Interviewer: The target is a winged helix-turn-helix domain-containing protein from Bacteroidota, or possibly one domain of it, and the binder is a nanobody.

Target sequence: HVQQLTEREACLIEYLYLNHNQLLKRDQILMSVWKKDDYFTGRSMDVFISRLRKYFNSDPKIKIESVRNIGLEFKIEKP

Starting nanobody: QVQLQESGGGLVQAGGSLRLSCAASRSSISTYRMNWYRQPPGMQRELVATIFIIGILEYADSVKGRFTISRDRARNTVYLQMNSLKPEDTGVYYCNAEPFTIPRLGLEGYWGQGTQVTVSS

The two are predicted to dock like this:
């Protein structure tokens, strides 16, 4: 499974992976990947998260779970 | 996929410095986790330094404080600055590009041909 990724997508996936199975606050993700946490970067992040969910749709061991108004968790189940 | 060519190796006296370059083509290094490995004579290849896609740097304990990995996105090149070289640093240095592929953790990487570094006492 090789997906051509933009630089932002690759950076975001890597960050989530490095912190997998941990709840990450939205501000934390924005500051790490976008280097700022304003309104527009928050909306941009939501678009990227939606894309990432589609990329991993066929692998049931991987889920990107949202915690309402708090953040995200990149869950990976081990074989 | 990405092609890698190392350069900058050579013979240097202990305490000296070298800068290795890893020029990439056919793909941007910005979407790869980039690594330097080395293979000392008669030993297995070992990880020396990593620059993650997000920009985090990691080093093997044996080179911390002496080696610096960096990248120049405009030139599509990764560098390894090696200072305070020791005879133990002798080996073939390889550049490696790891595509980020989930769920396939740590699968295929792309390798250069290597560049010889020899540190004499």
């Amino acid at each position: 499974h090789v997906q051509q990724l933009t630089e932002r997508e690759a950076c975001l996936i890597e960050y989530l992976y490095l912190n997998h199975n941990q709840l990450l606050k939205r501000d934390q993700i924005l500051m790490s990947v976008w280097k700022k946490d304003d309104y527009f970067t928050g909306r941009s992040m939501d678009v990227f998260i939606s894309r990432l969910r589609k990329y991993f749709n066929s692998d049931p061991k991987i889920k990107i779970e949202s915690v309402r108004n708090i953040g995200l968790e990149f869950k990976i189940e081990k074989p | 996929q990405v092609q890698l060519q190392e350069s900058g190796g050579g013979l240097v006296q202990a305490g000296g410095s070298l800068r290795l370059s890893c020029a990439a083509s056919r793909s941007s290094i910005s979407t790869y986790r980039m690594n330097w490995y080395r293979q000392p004579p008669g030993m297995q290849r070992e990880l020396v330094a990593t620059i993650f896609i997000i920009g985090i740097l990691e080093y093997a304990d044996s080179v911390k404080g002496r080696f610096t990995i960096s990248r120049d996105r405009a030139r599509n090149t990764v560098y390894l600055q090696m200072n305070s070289l020791k005879p133990e640093d002798t080996g073939v240095y390889y550049c490696n590009a790891e595509p980020f592929t989930i769920p396939r953790l740590g699968l295929e990487g792309y390798w250069g041909q290597g560049t010889q570094v020899t540190v004499s006492s």

Where is the site?

Designer: It is mostly helical, taking in target residues from E7 to L18, plus S32 and F56. The nanobody's CDR1 lies over target E7 and A10, CDR2 surrounds E14, and CDR3 covers I13, Y17 and F56. Its framework R73 forms a salt bridge with target E7. Numbering is sequential along each chain, without an antibody scheme. All structures and binding effects here, however plausible, are computed rather than measured.

Interviewer: Can I order the nanobody replacement F100Q without worrying about losing binding?

Designer: No, binding is predicted to drop. Binder F100 rests against target I13 and Y17, whereas the glutamine variant cannot be placed reliably. A polar amide is probably a poor substitute for a ring on this hydrophobic patch.

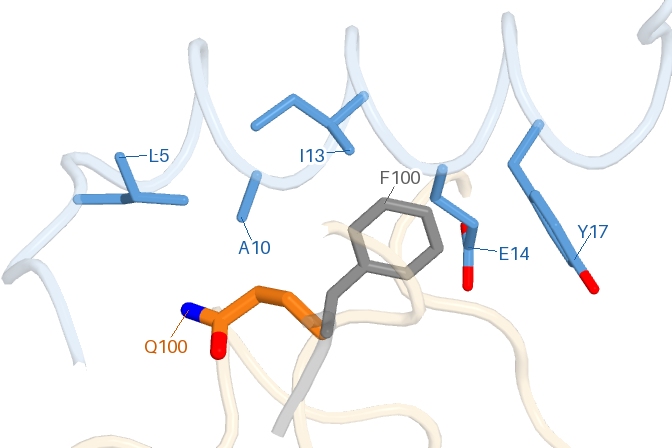
F100Q near target L5, A10, I13, E14 and Y17, with the old side chain gray, the new one orange and target residues blue. Throughout, dashed lines are the polar contacts of just the one model drawn; the text counts only contacts that most of the models share.

Interviewer: Would you label I53L a gain, a loss or neutral?

Designer: A predicted loss. Binder I53 fits against target A10, C11 and E14, and its backbone hydrogen-bonds to E14. With leucine, the binding arrangement becomes uncertain. Both side chains are hydrophobic and equal in size, so shape seems to matter.

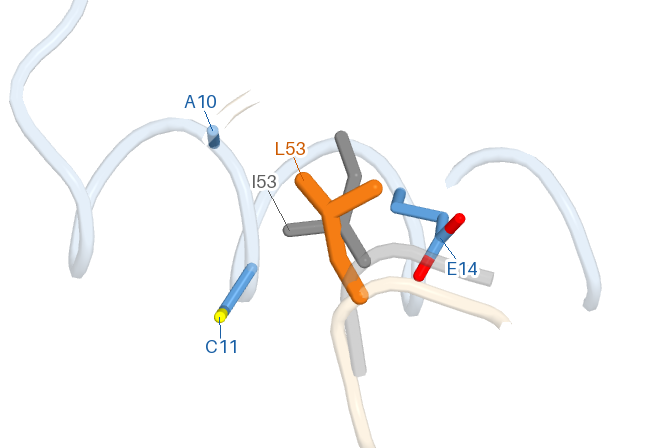
I53L beside target A10, C11 and E14.

Interviewer: Does binding get worse or better with I54M/R104Y?

Designer: Most likely neither, by the prediction, so the starting design stays. Binder M54 keeps isoleucine's contacts with target Y15 and S32 and the backbone hydrogen bond to E14, but loses C11. Neither arginine nor tyrosine at binder position 104 engages the target consistently.

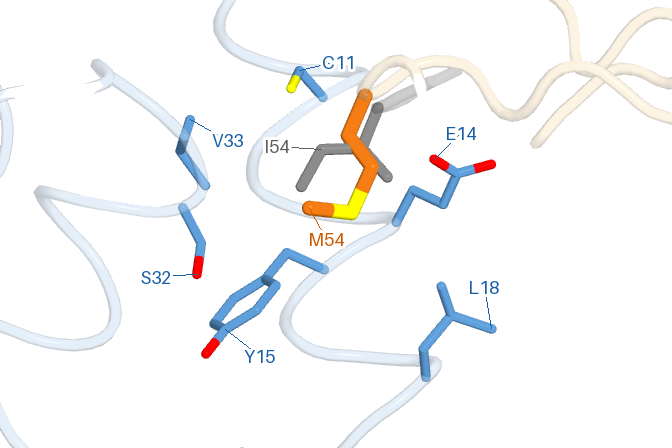
I54M among target C11, E14, Y15, L18, S32 and V33.

Interviewer: Can I make F52Y without losing binding?

Designer: Yes, predicted binding holds steady, though the replacement is not carried forward. Either ring lies against target E14 and L18, and the added hydroxyl appears to find no partner.

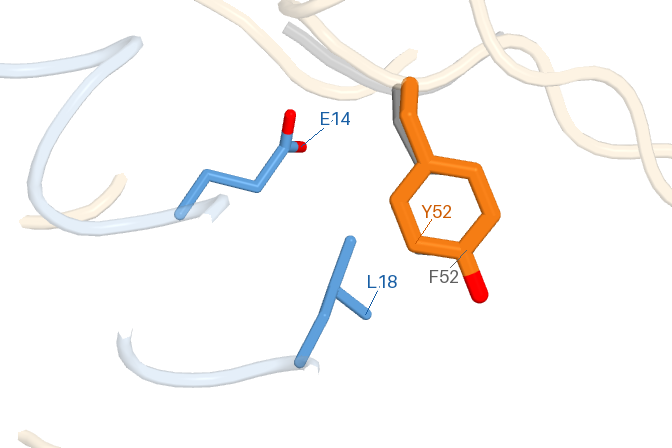
F52Y beside target E14 and L18.

Interviewer: Gain, loss or neutral for I53V/I102K/P103R?

Designer: A computed loss. Beforehand, binder I53 meets target A10, C11 and E14, I102 meets I13 and F56, and P103 grazes D59 and I62. Afterwards, no dependable complex emerges. Shrinking residue 53 or putting charge on a hydrophobic surface could each hurt, but this step cannot separate them.

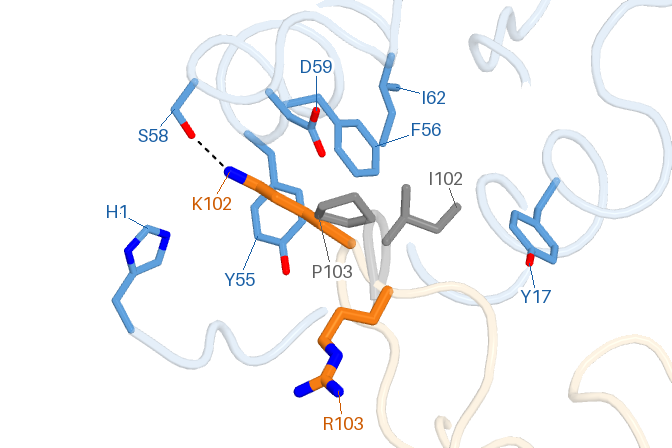
I102K/P103R with target residues including Y55, F56, D59 and I62.

Interviewer: Is binding worse or better with T31N/E58M?

Designer: Worse, the prediction says. Binder T31 originally touches target A10, while E58 has no lasting contact. The variant's placement is unclear, so although the interface position is the likelier suspect, neither replacement can be blamed alone.

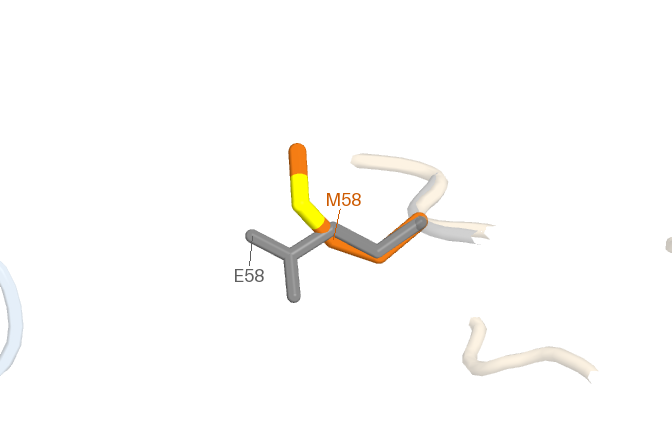
E58M, with the variant laid onto the earlier design's pose and no target residue close enough to draw.

Interviewer: Can I order I56K/T101V/L107I and keep binding?

Designer: Yes, binding is expected to stay level, although the nanobody shifts on the target. Binder residue 56 loses a faint touch on target L18, and residues 101 and 107 make no stable contact before or after. The start remains the best design so far.

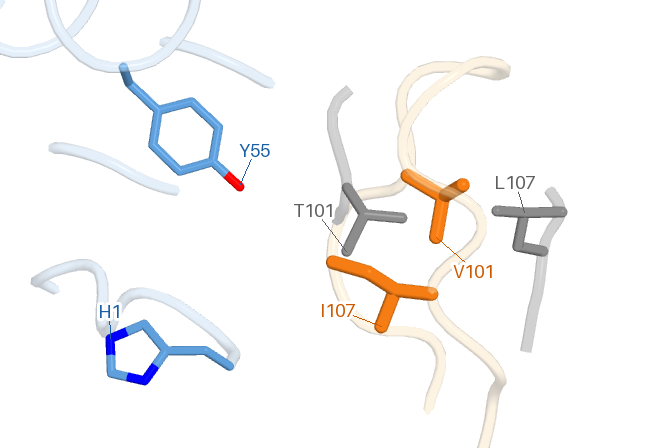
T101V/L107I with target H1 and Y55.

Interviewer: How would you label F100Y?

Designer: A large predicted gain, making this the best design so far. Phenylalanine lies against target I13 and Y17, while tyrosine lies against I13 and E14 and hydrogen-bonds to E14. Binder T31 also picks up target E7. Tyrosine plausibly suits this boundary, offering a ring to the hydrophobic surface and a hydroxyl to the neighboring acid.

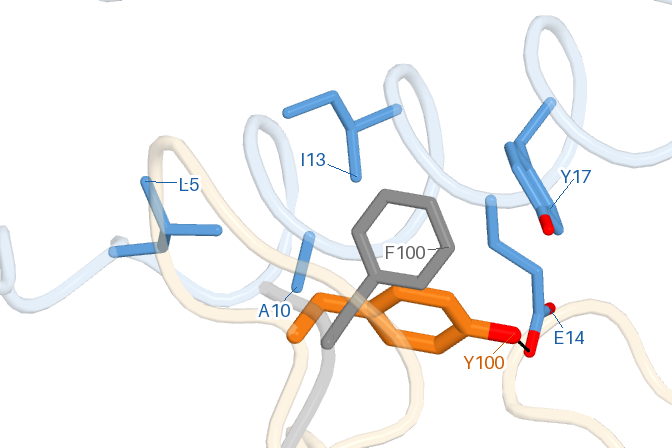
F100Y near target L5, A10, I13, E14 and Y17.

Interviewer: On that design, does S30G/Y100F make binding worse or better?

Designer: Worse, as modelled. Binder residue 30 loses most of its contact with target E7. Phenylalanine at 100 touches target I13, E14 and Y17 but lacks the hydrogen bond, and binder I102 leaves target L5. A new hydrogen bond from binder S28 to target E7 and a salt bridge from binder R33 to target E14 apparently fail to compensate.

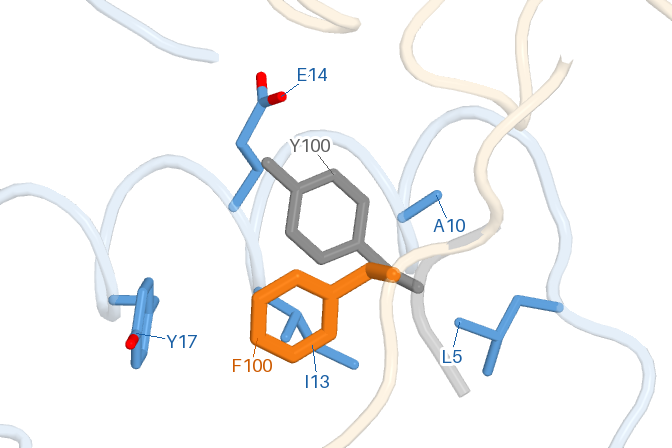
Y100F near target L5, A10, I13, E14 and Y17.

Interviewer: Can I make S30G alone without losing binding?

Designer: Yes, computed binding is about the same, and S30 stays. Glycine only skims target E7, so serine's contact there seems dispensable. That points to Y100F as the source of the previous step's loss.

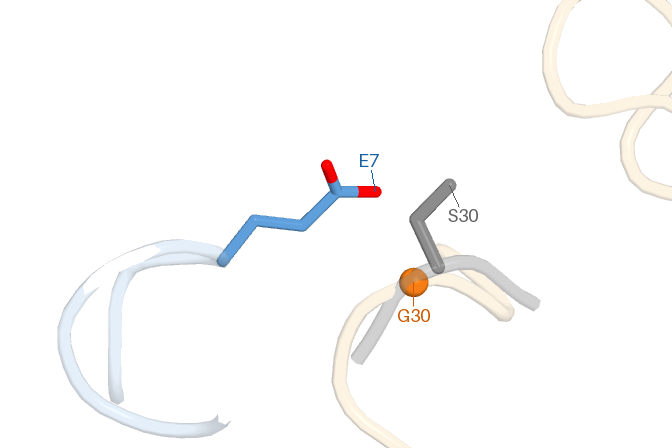
S30G beside target E7.

Interviewer: Is I54F a gain, a loss or neutral?

Designer: A predicted loss. Binder residue 54 trades side-chain contacts with target C11 and S32 for E14 and L18, keeping Y15. Its backbone still hydrogen-bonds to target E14 and now also to K35. These contacts do not readily explain the decline.

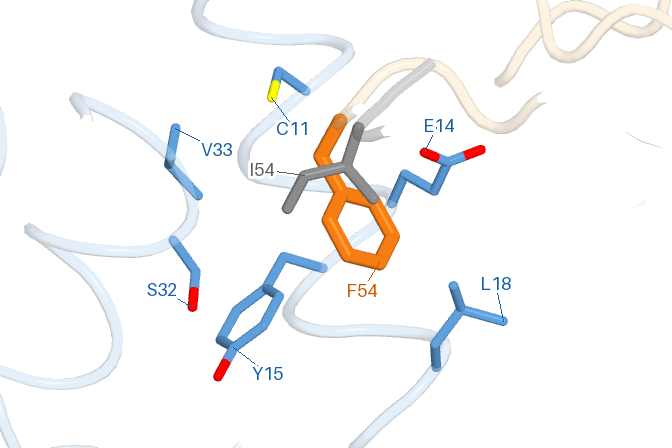
I54F among target C11, E14, Y15, L18, S32 and V33.

Interviewer: Does binding get worse or better with I54F/P99R?

Designer: Far better, by the prediction, and both replacements join Y100 in the best design so far. Binder F54 covers target C11, E14, Y15 and L18, with backbone hydrogen bonds to E14 and K35. R99 just brushes target Q4, where proline had no regular contact. Binder R33 gains a salt bridge to target E14, while Y100 loses its hydrogen bond there.

Since I54F alone fares worse, P99R makes the difference in this pairing, perhaps by letting CDR3 settle differently once the rigid proline is gone. Its effect without F54 is unknown.

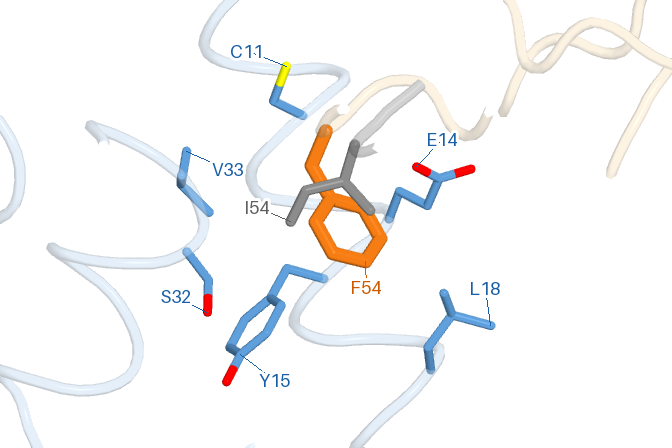
I54F with target C11, E14, Y15, L18, S32 and V33.

Interviewer: Can I now order F54L without sacrificing binding?

Designer: Yes, binding is expected to hold, though F54 stays. Leucine keeps target C11, E14 and Y15 and the backbone bond to E14, gains V33, and gives up L18 and the K35 bond. An aromatic ring seems optional here.

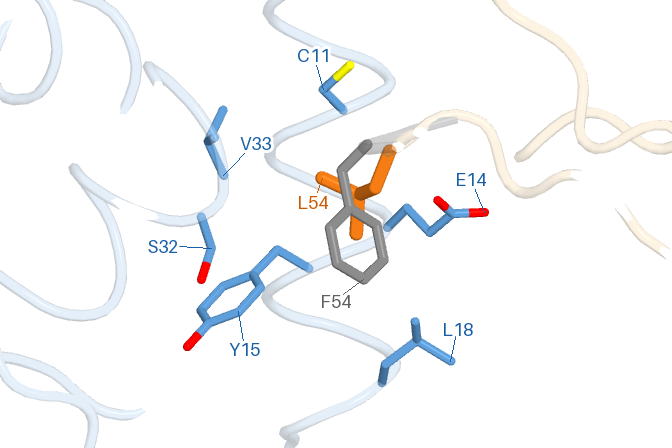
F54L among target C11, E14, Y15, L18, S32 and V33.

Interviewer: What label does T31I/Y100N get?

Designer: A large predicted loss. Binder T31 sits against target E7 and A10, and Y100 against I13, E14 and Y17, but the variant finds no convincing position. Losing the ring is a plausible cause, echoing F100Q, although T31I may contribute.

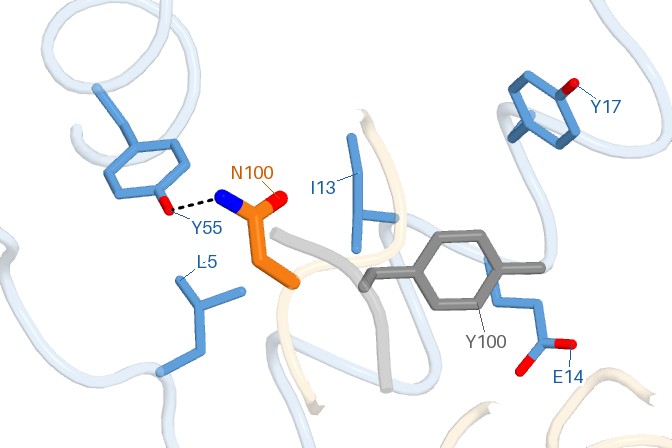
Y100N near target L5, I13, E14, Y17 and Y55.

Interviewer: Worse or better with I53E?

Designer: Far worse, as computed, with no trustworthy structure for the complex. Isoleucine nestles against target A10, C11 and E14. Glutamate would probably bury a negative charge there, right beside the acidic E14.

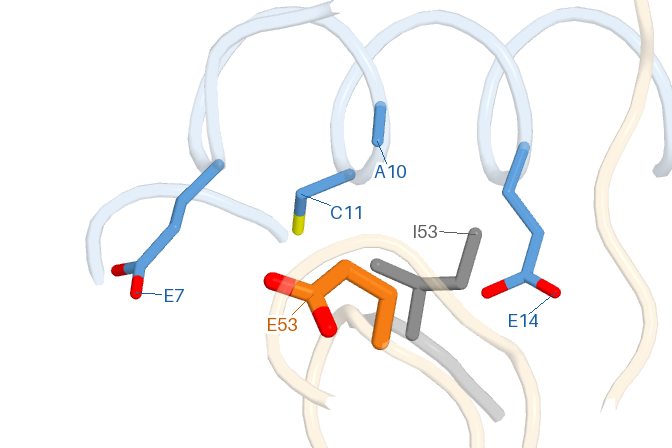
I53E beside target E7, A10, C11 and E14.

Interviewer: Can I order I56K/T101V/L105I without worrying about binding?

Designer: Yes, binding is predicted to improve, and this becomes the best design so far. Binder V101 settles against target V2, which threonine only grazed, plausibly because a methyl suits that hydrophobic neighbor better than a hydroxyl. I105 keeps leucine's contacts with target Y17, F56, I62 and F74, and residue 56 stays unengaged. Binder P103 gains target F56, while I102 gains I13 but loses a backbone hydrogen bond with Q3.

No single replacement earns the credit. I56K/T101V also appeared in a neutral step, but with L107I and on a different design.

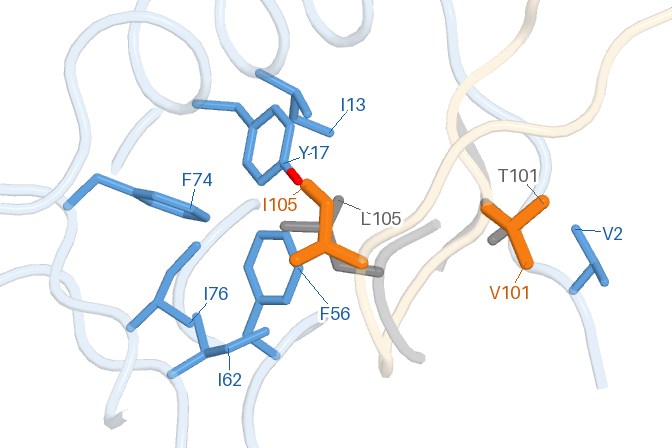
T101V/L105I with target V2, I13, Y17, F56, I62, F74 and I76.

Interviewer: Gain, loss or neutral for Y100T/I102L?

Designer: A large modelled loss. Threonine keeps target I13 but loses tyrosine's contacts with E14 and Y17. Binder L102 retains target L5, Y55 and F56 and makes a backbone hydrogen bond with Q3, but loses I13. Binder F54 also parts from target C11 and S32, and P103 from F56. The interface seems to loosen broadly, and either replacement may share the blame.

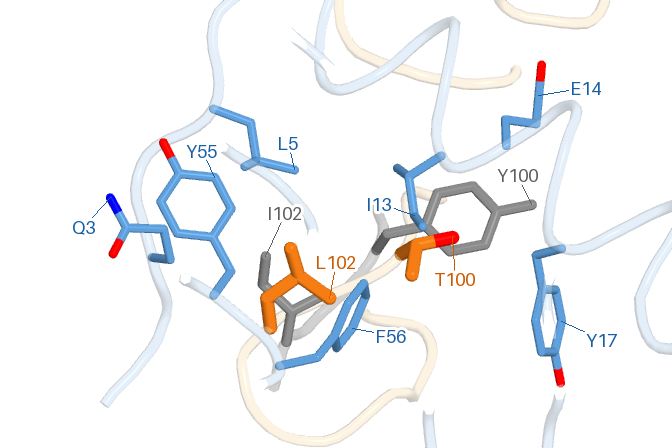
Y100T/I102L with target Q3, L5, I13, E14, Y17, Y55 and F56.

Interviewer: Which design is best overall?

Designer: The one carrying I54F/I56K/P99R/F100Y/T101V/L105I. It is predicted to bind far better than the start, with a confidently modelled interface.

Final sequence: QVQLQESGGGLVQAGGSLRLSCAASRSSISTYRMNWYRQPPGMQRELVATIFIFGKLEYADSVKGRFTISRDRARNTVYLQMNSLKPEDTGVYYCNAERYVIPRIGLEGYWGQGTQVTVSS

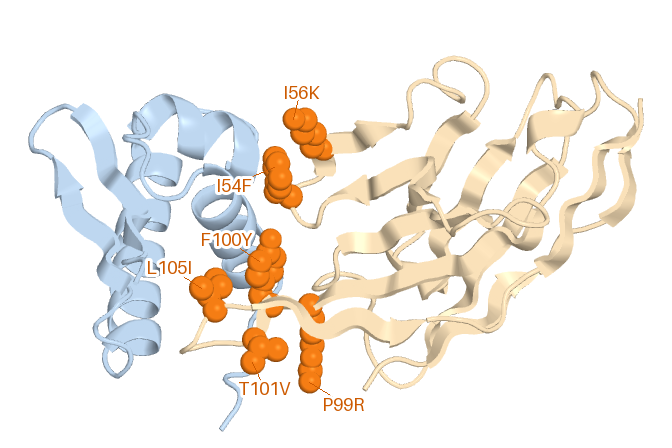
The whole final complex, with the target pale blue, the binder pale orange and side chains that differ from the start as orange spheres.

Interviewer: What does this target want from a binder?

Designer: The predictions favor hydrophobic side chains around target E14, together with polar partners for the acid itself. In CDR2, that means an aromatic ring at 52, isoleucine at 53, and phenylalanine or leucine at 54 when R99 is present. The backbone at 53 and 54 hydrogen-bonds to target E14, while binder R33 and R73 form salt bridges with E14 and E7, respectively.

In CDR3, they favor tyrosine at 100, against target I13, E14 and Y17, although its hydrogen bond does not persist. Binder V101, I102, P103 and I105 then cover the largely hydrophobic surface running from target V2 and L5 to F56, I62 and F74.

They disfavor leucine or glutamate at binder position 53, phenylalanine at 54 without R99, and non-aromatic polar residues at 100. Replacing T31 or putting positive charges at 102 and 103 also looks risky, though that evidence comes only from combined replacements.